Target, a HicB-like antitoxin domain-containing protein from Hyphomicrobiales: MHYVALMHKDPDSAYGVSFPDLPGCYSAGDTVEEATRNATEGLGAFVRWMEADGDIVPAPRPPDQIMADPALVEDRRGAVLVLIPLVRDLGSTTRINVSLDLGLLEAIDAAAKHRKQTRSAFIASAVRKELAA

Starting minibinder, 92 residues: MFDEKLAEQRRKAPLIFARFALLDFRRLVREAGEEGRSEEELRRLRDRWRPLFRFIAEQAAEVSPEKRRKEEEAEAKLDEALEEGIELARRQ

Co-folded model of the target and the binder:
């Protein structure tokens, strides 16, 4: 399953990518390759976010319909059309750096070890519980 | 809700992201107006999109005064698009 994306490049700017069928799903990159990779990751995350919120995910329109849509004339102006695959990567992660009190970190690691979890799995589980309250 | 990865990308292309957001919002508001949706529904749509525009404007201000000015111009067009949608809805 692929969504049509529109890639733009203004002077003195990175490449920008939008998805006509998914308003609000935007990505960027310093090169075409980076922008495409970020759009692929962004598409998957955006769709997962919509599904988690209970939203209906619009079906992708084929390229000829996107090119023919009169409401998209401005969107297409100066754009390169790119097909981006929807990769349903459940459990995708990103690396972040945080600073925590040493005593708290030791308690986290001890609890994670007791549950046979990684530090990251324990933190994610605890945060999900807190967000659900 | 903004993804931190998206925030980093937005700082690389703030004017393009502002253009994307304006085009998407203008289209959604116009469609809602043509469907005859209430003014309250159109204002709720604007309120859902406003945080994105404000976030883009904040990122543009971090880059340069020149880019910030262009982002502020795009933000003003948000209100123009809303007014157009309201007028369309009143005609239905």

The site centres on the target's strand residues H8, G16 to S18 and Y26 to A28, bordered by loops and acidic helices. From binder helix 1, Q9 reaches target A28, while K5 and K12 form salt bridges. Binder helix 2 lays F17 and F20 on the strands, sets D24 beside target Y26, and extends L23 and R27 toward target D75. In binder helix 3, W49 meets target P23.

All structures and outcomes here come from computation rather than measurement. Each round alters the reference, meaning the best design so far.

## Round 1: D24V

D24V is predicted to be a large regression from the reference. In helix 2, the aspartate rests against target P23 and Y26 and hydrogen-bonds to Y26 and the G24 backbone. The valine variant cannot be placed reliably. Losing those bonds probably outweighs any relief of repulsion from nearby target D75, and D24 stays.

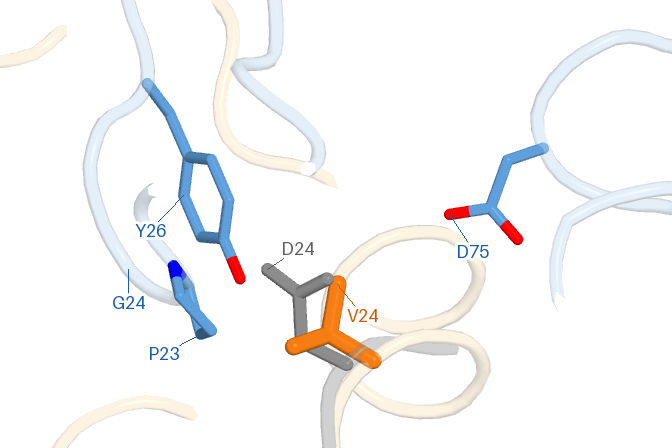
D24V overlaid on the reference pose, with the old side chain gray, the new one orange, and target P23, G24, Y26 and D75 blue. The close-ups each come from a single predicted structure, whose polar contacts are dashed; the discussion ignores those that don't recur across predictions.

## Round 2: I16L and R19Y

Under I16L and R19Y, predicted binding improves. Both lie in helix 2, where leucine keeps the isoleucine's contacts with target H8 and D10. Binder position 19 exchanges a salt bridge to target D10 for a hydrogen bond to the target E74 backbone. Either a better-fitting branch or the new bond could be responsible, and both substitutions enter the reference.

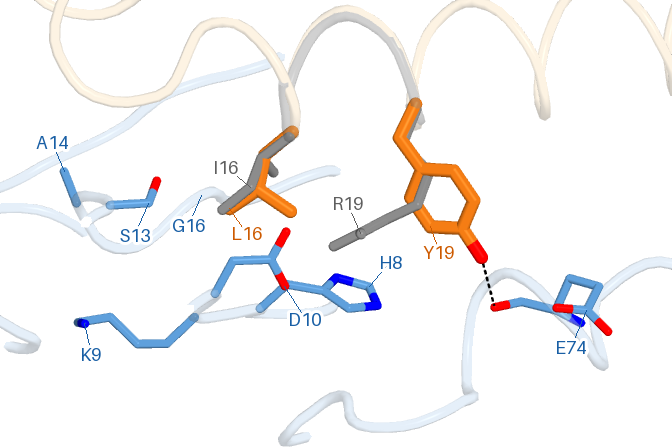
I16L and R19Y near target H8, D10 and E74.

## Round 3: A13T and Y19N

The pair A13T and Y19N underperforms the reference in the prediction. Threonine in the binder's loop firms up a faint contact with target A14, but the short asparagine loses the bond to target E74. Binder Q9 also loses packing against target A28 and N38, and binder K12 its backbone bond to target A14. The cost cannot be assigned to one substitution, and neither is kept.

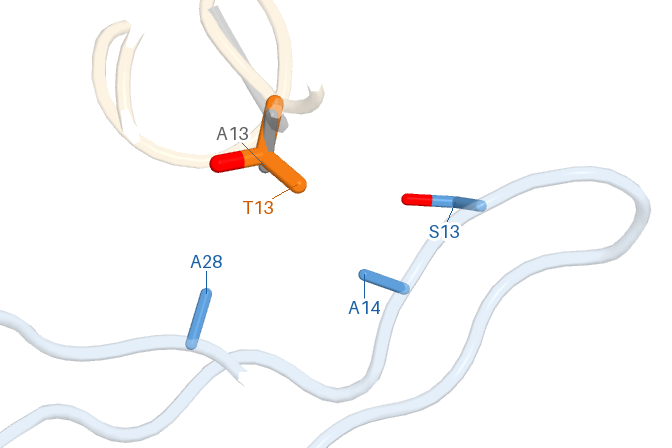
A13T beside target S13, A14 and A28, with the old binder laid onto the new pose.

## Round 4: F20N

Against the reference, F20N is predicted to make a far poorer binder. The helix 2 phenylalanine spans target H8, G16, V17, S18 and Y26, and its backbone hydrogen-bonds to Y26. With asparagine, no dependable complex emerges, probably because a small polar amide cannot cover the same strand surface. F20 stays.

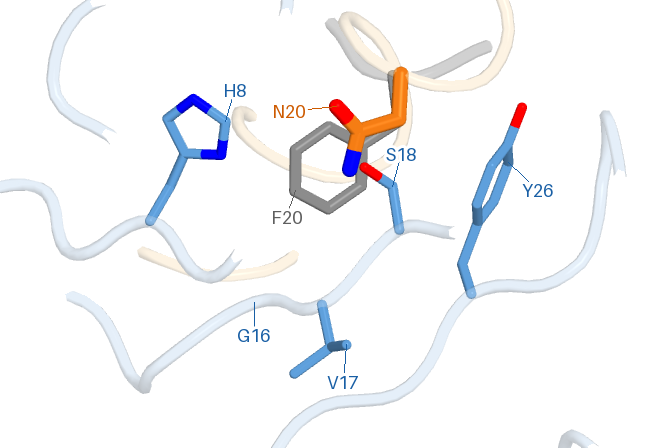
F20N overlaid on the reference pose, against target H8, G16, V17, S18 and Y26.

## Round 5: L6F

L6F brings essentially no predicted change from the reference. In helix 1, leucine only grazes target Y26, and phenylalanine does likewise. The larger ring appears to find no additional surface to bury, so the reference keeps L6.

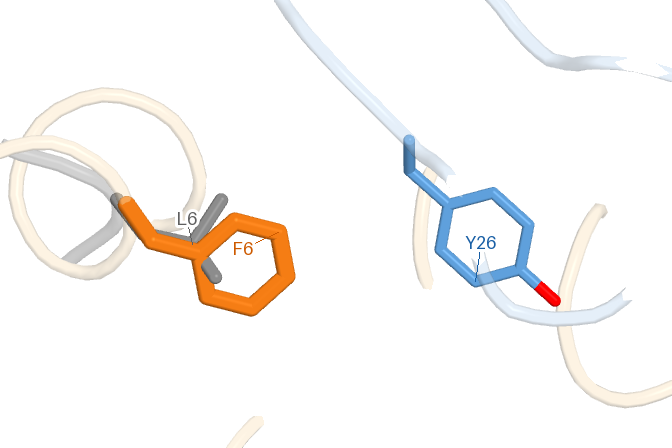
L6F beside target Y26.

## Round 6: R27W

Under R27W, modelled binding is severely impaired. The helix 2 arginine lies along target A71 and L72 and forms a salt bridge with target D75, whereas the variant has no trustworthy placement. Tryptophan removes the charge and adds a rigid, bulky ring that may be hard to accommodate, although this round alone cannot separate those effects. R27 stays.

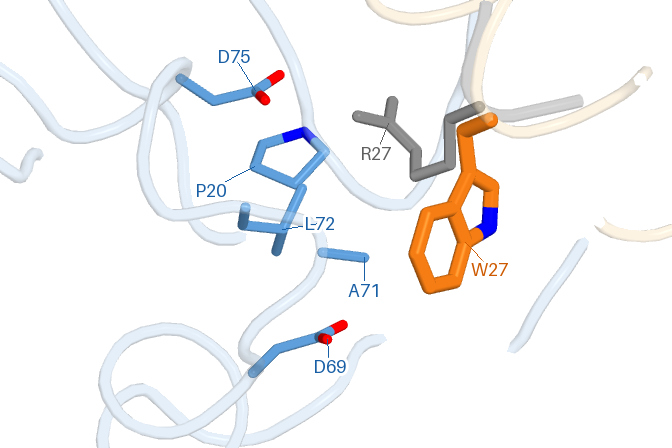
R27W overlaid on the reference pose, near target P20, A71, L72 and D75.

## Round 7: F20T

F20T falls far below the reference in predicted binding, again leaving the complex uncertain. Threonine has a methyl group, but its short, branched side chain is unlikely to reach from target H8 to Y26. As with asparagine, the probable cost is the loss of a broad nonpolar face, and F20 is retained.

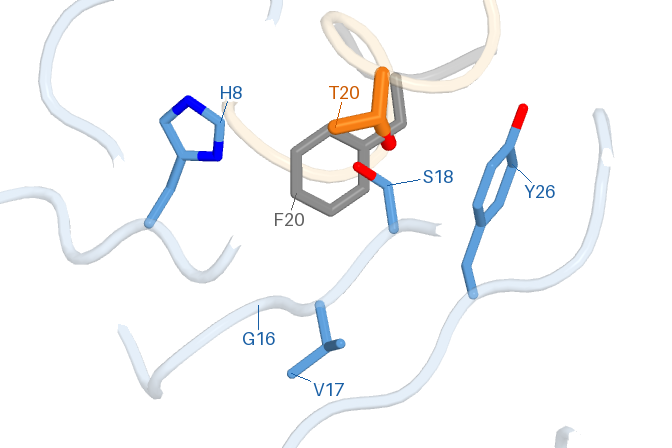
F20T overlaid on the reference pose, against target H8, G16, V17, S18 and Y26.

## Round 8: Q9L

Q9L is expected to bind far more weakly than the reference. In helix 1, glutamine contacts target S27, A28 and N38 and hydrogen-bonds to the A28 backbone. Leucine touches target Y26 and A28 but gives up the rest. An exposed backbone group on a strand plausibly needs a polar partner, which leucine cannot supply. Q9 stays.

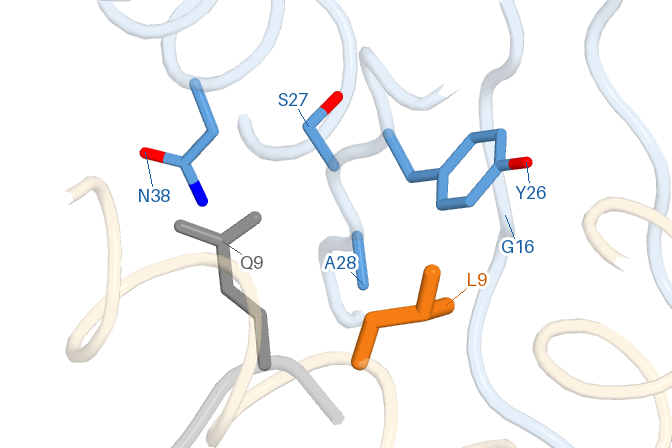
Q9L among target Y26, S27, A28 and N38.

## Round 9: D24H

D24H is a large predicted step back from the reference, with no reliable bound arrangement. Histidine can form hydrogen bonds, but its ring probably cannot reproduce the compact carboxylate's geometry between target G24 and Y26. Polarity alone seems insufficient, and D24 remains.

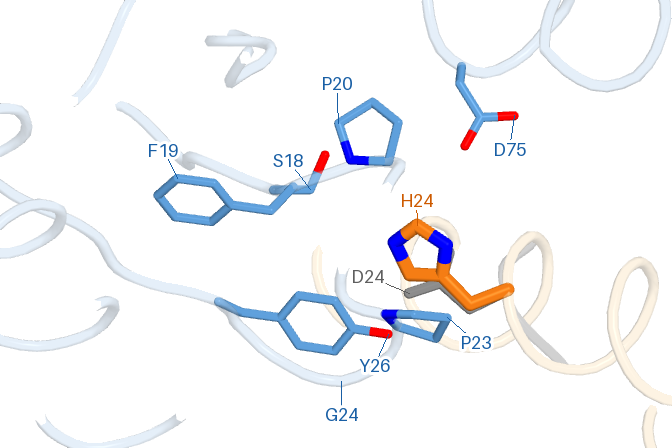
D24H overlaid on the reference pose, near target P23, G24, Y26 and D75.

## Round 10: D24R

With D24R, computed binding is greatly impaired. A positive charge might in principle complement target D75, yet the variant finds no convincing position. Valine, histidine and arginine all fare badly here, suggesting that aspartate's short reach and hydrogen-bond acceptors matter more than the neighbouring like charge. The reference is unchanged.

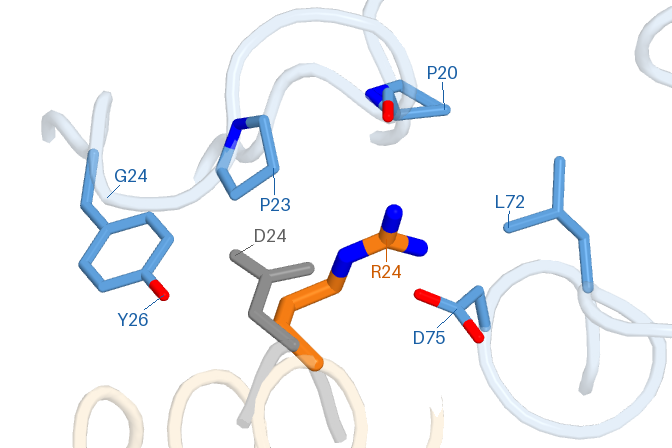
D24R overlaid on the reference pose, near target P23, G24, Y26 and D75.

## Round 11: R10A

R10A outperforms the reference in the prediction. Neither arginine nor alanine at this helix 1 position holds a steady contact with the target, although binder W49 gains packing against target G24. Alanine's preference for helices may help, but the local contacts do not explain the gain. R10A is carried forward.

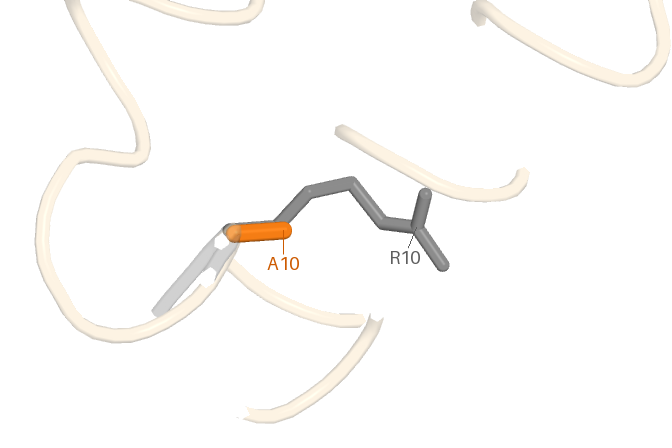
R10A, with no target residue close enough to be drawn.

## Round 12: W49F

Against the reference, W49F is predicted to make a better binder. The helix 3 tryptophan rests on target P23 and G24, while phenylalanine has no persistent target contact. Instead, binder L52 now meets target Y26. The smaller ring may let the helix settle toward that tyrosine, and W49F joins the reference.

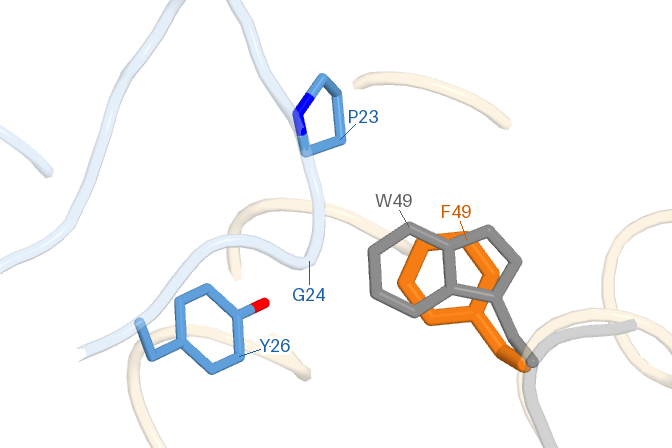
W49F near target P23, G24 and Y26.

## Round 13: K12R and F17G

K12R with F17G is a large predicted regression, and the binder's placement becomes unreliable. In the reference, binder K12 forms salt bridges with target D30 and E34, while binder F17 covers target Y26, S27 and A28. Arginine preserves the charge, whereas glycine removes a ring and may loosen helix 2. Chemistry thus casts suspicion on F17G, but the pair does not isolate it. Neither is kept.

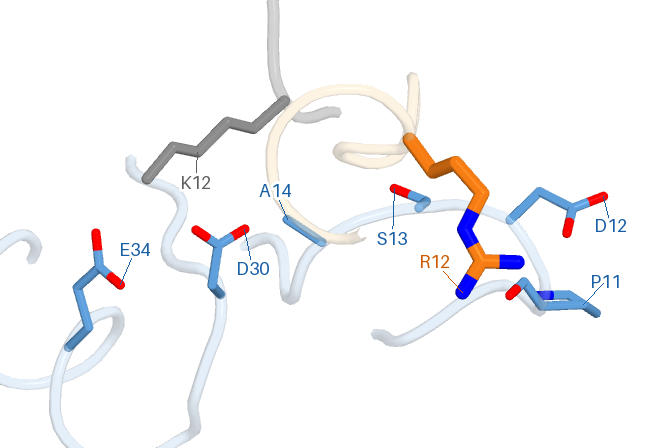
K12R overlaid on the reference pose, near target A14, D30 and E34.

## Round 14: Q9V and L23Y

Under Q9V and L23Y, predicted binding is sharply impaired, and no well-defined complex results. Valine cannot make the glutamine's side-chain hydrogen bond to target A28. Tyrosine enlarges a helix 2 residue that lies against target E74 and D75. On this evidence either could contribute, and both are set aside.

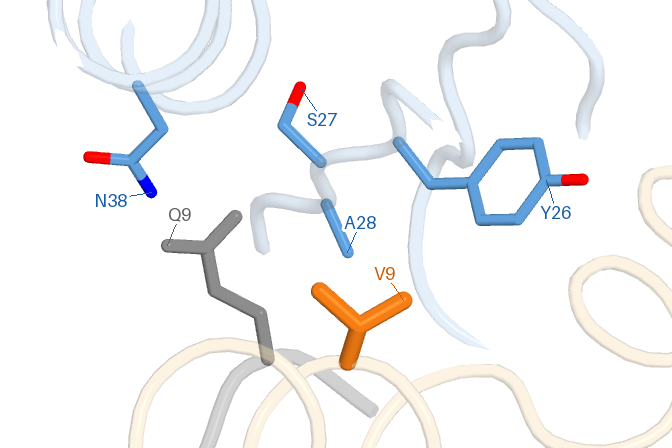
Q9V near target Y26, S27, A28 and N38.

## Round 15: L23Y

L23Y alone roughly matches the reference in the prediction. Tyrosine keeps the contact with target E74 and loses the one with D75 at little apparent cost. This tolerance points to Q9V as the main liability in round 14, consistent with Q9L. The reference retains L23.

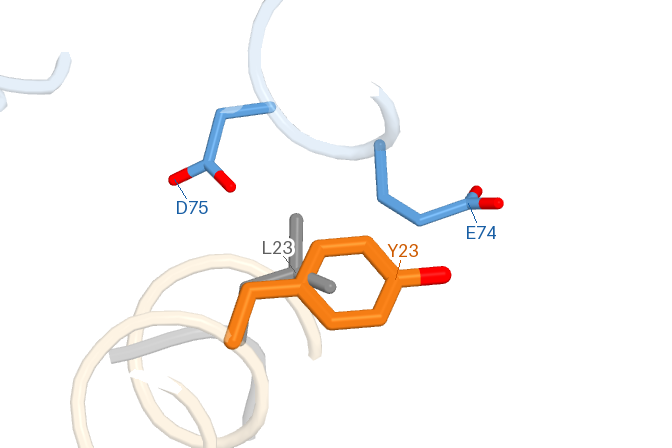
L23Y beside target E74 and D75.

## Round 16: A13V

A13V is predicted to leave binding about unchanged. The loop valine sits against target A14, which alanine only brushes. Binder K12 gains contact with target G29 but loses its backbone bond to target A14 and its salt bridge to target E34. That backbone bond also disappears in round 3, so its loss alone is unlikely to explain the decline there. A13 stays.

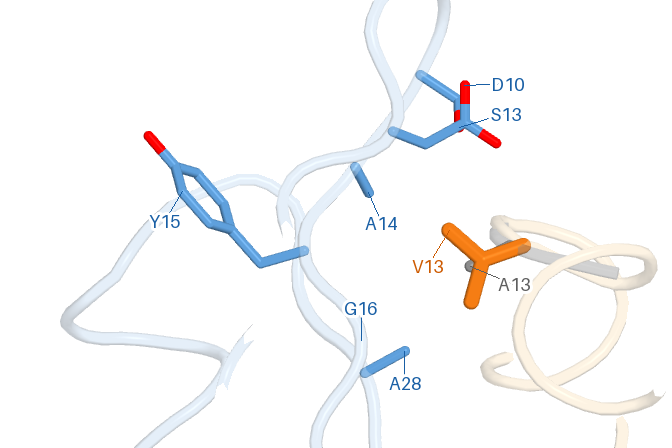
A13V near target S13, A14, Y15 and A28.

## Round 17: L16F and F20Y

L16F with F20Y is a large predicted regression from the reference. Binder F16 leaves target D10 and spreads over target G16, V17 and S18. Binder Y20 gives up target G16 and V17 while gaining hydrogen bonds to target H8 and the D75 backbone. Binder F49 gains target P23, but binder F17 loses target A28. The new rings may compete for one patch, though their separate effects are unknown. Neither is kept.

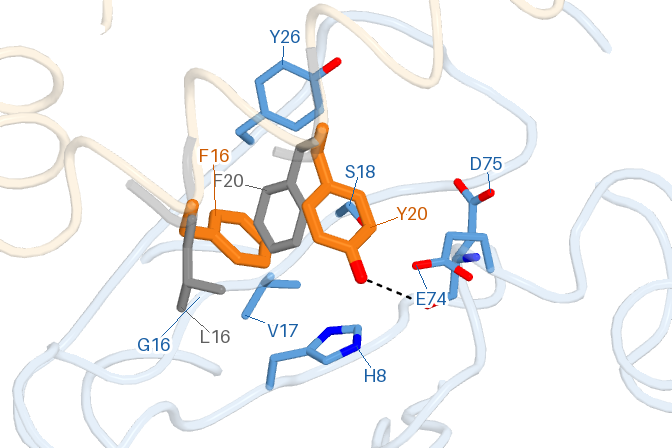
L16F and F20Y among target H8, G16, V17, S18, Y26 and D75.

## Round 18: R27A

Under R27A, predicted binding is roughly preserved. Alanine gives up the packing against target A71 and L72 and the salt bridge to target D75, so these appear dispensable. The penalty for R27W is therefore more likely to come from its bulky ring than from the lost charge. The reference keeps R27.

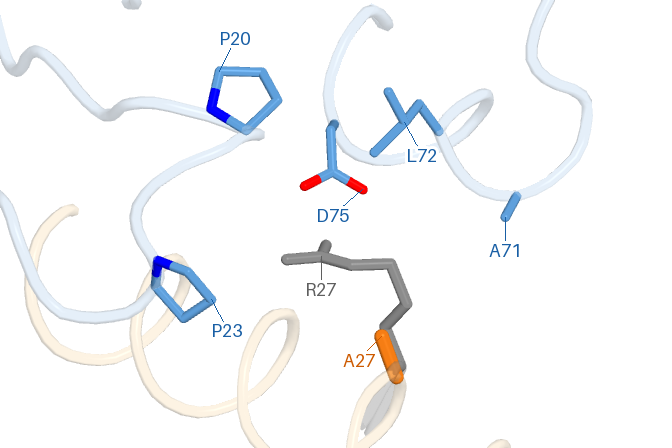
R27A near target A71, L72 and D75.

## What the predictions favor

The best design overall carries R10A, I16L, R19Y and W49F. It is predicted to bind far better than the start, and its interface is modelled with confidence.

Final minibinder: MFDEKLAEQARKAPLLFAYFALLDFRRLVREAGEEGRSEEELRRLRDRFRPLFRFIAEQAAEVSPEKRRKEEEAEAKLDEALEEGIELARRQ

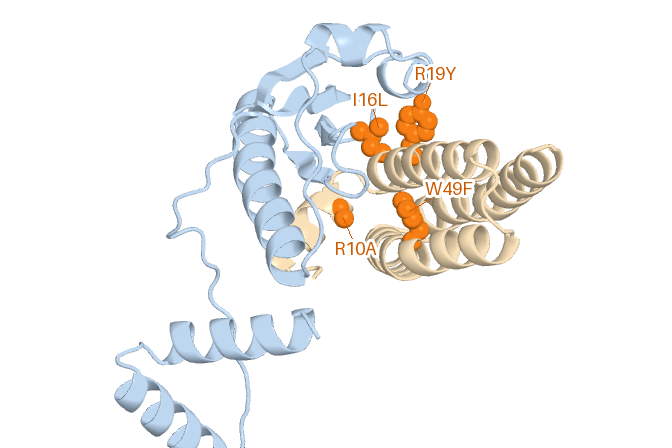
The whole final complex, with the target pale blue, the binder pale orange and side chains that differ from the start as orange spheres.

The predictions favor a binder that covers the target's strands with nonpolar rings and flanks them with well-placed polar groups. The clearest preferences are for phenylalanine at binder position 20, spanning target H8 to Y26; aspartate at 24, bonding to target G24 and Y26; and glutamine at 9, bonding to the target A28 backbone. Binder F17 probably belongs to this core, although the evidence comes from a paired substitution.

Around the core, the binder is predicted to benefit from alanine at 10, phenylalanine at 49, and L16 together with Y19, although the tyrosine's bond to target E74 is not among the final contacts. Binder positions 6, 13, 23 and 27 tolerate phenylalanine, valine, tyrosine and alanine, respectively, without gain.

The predictions disfavor small polar residues at binder position 20, aliphatic replacements at 9, valine, histidine or arginine at 24, tryptophan at 27, and the combinations of T13 with N19 and F16 with Y20. At this site, preserving the fit of the central side chains appears to matter more than adding bulk or pairing every nearby charge.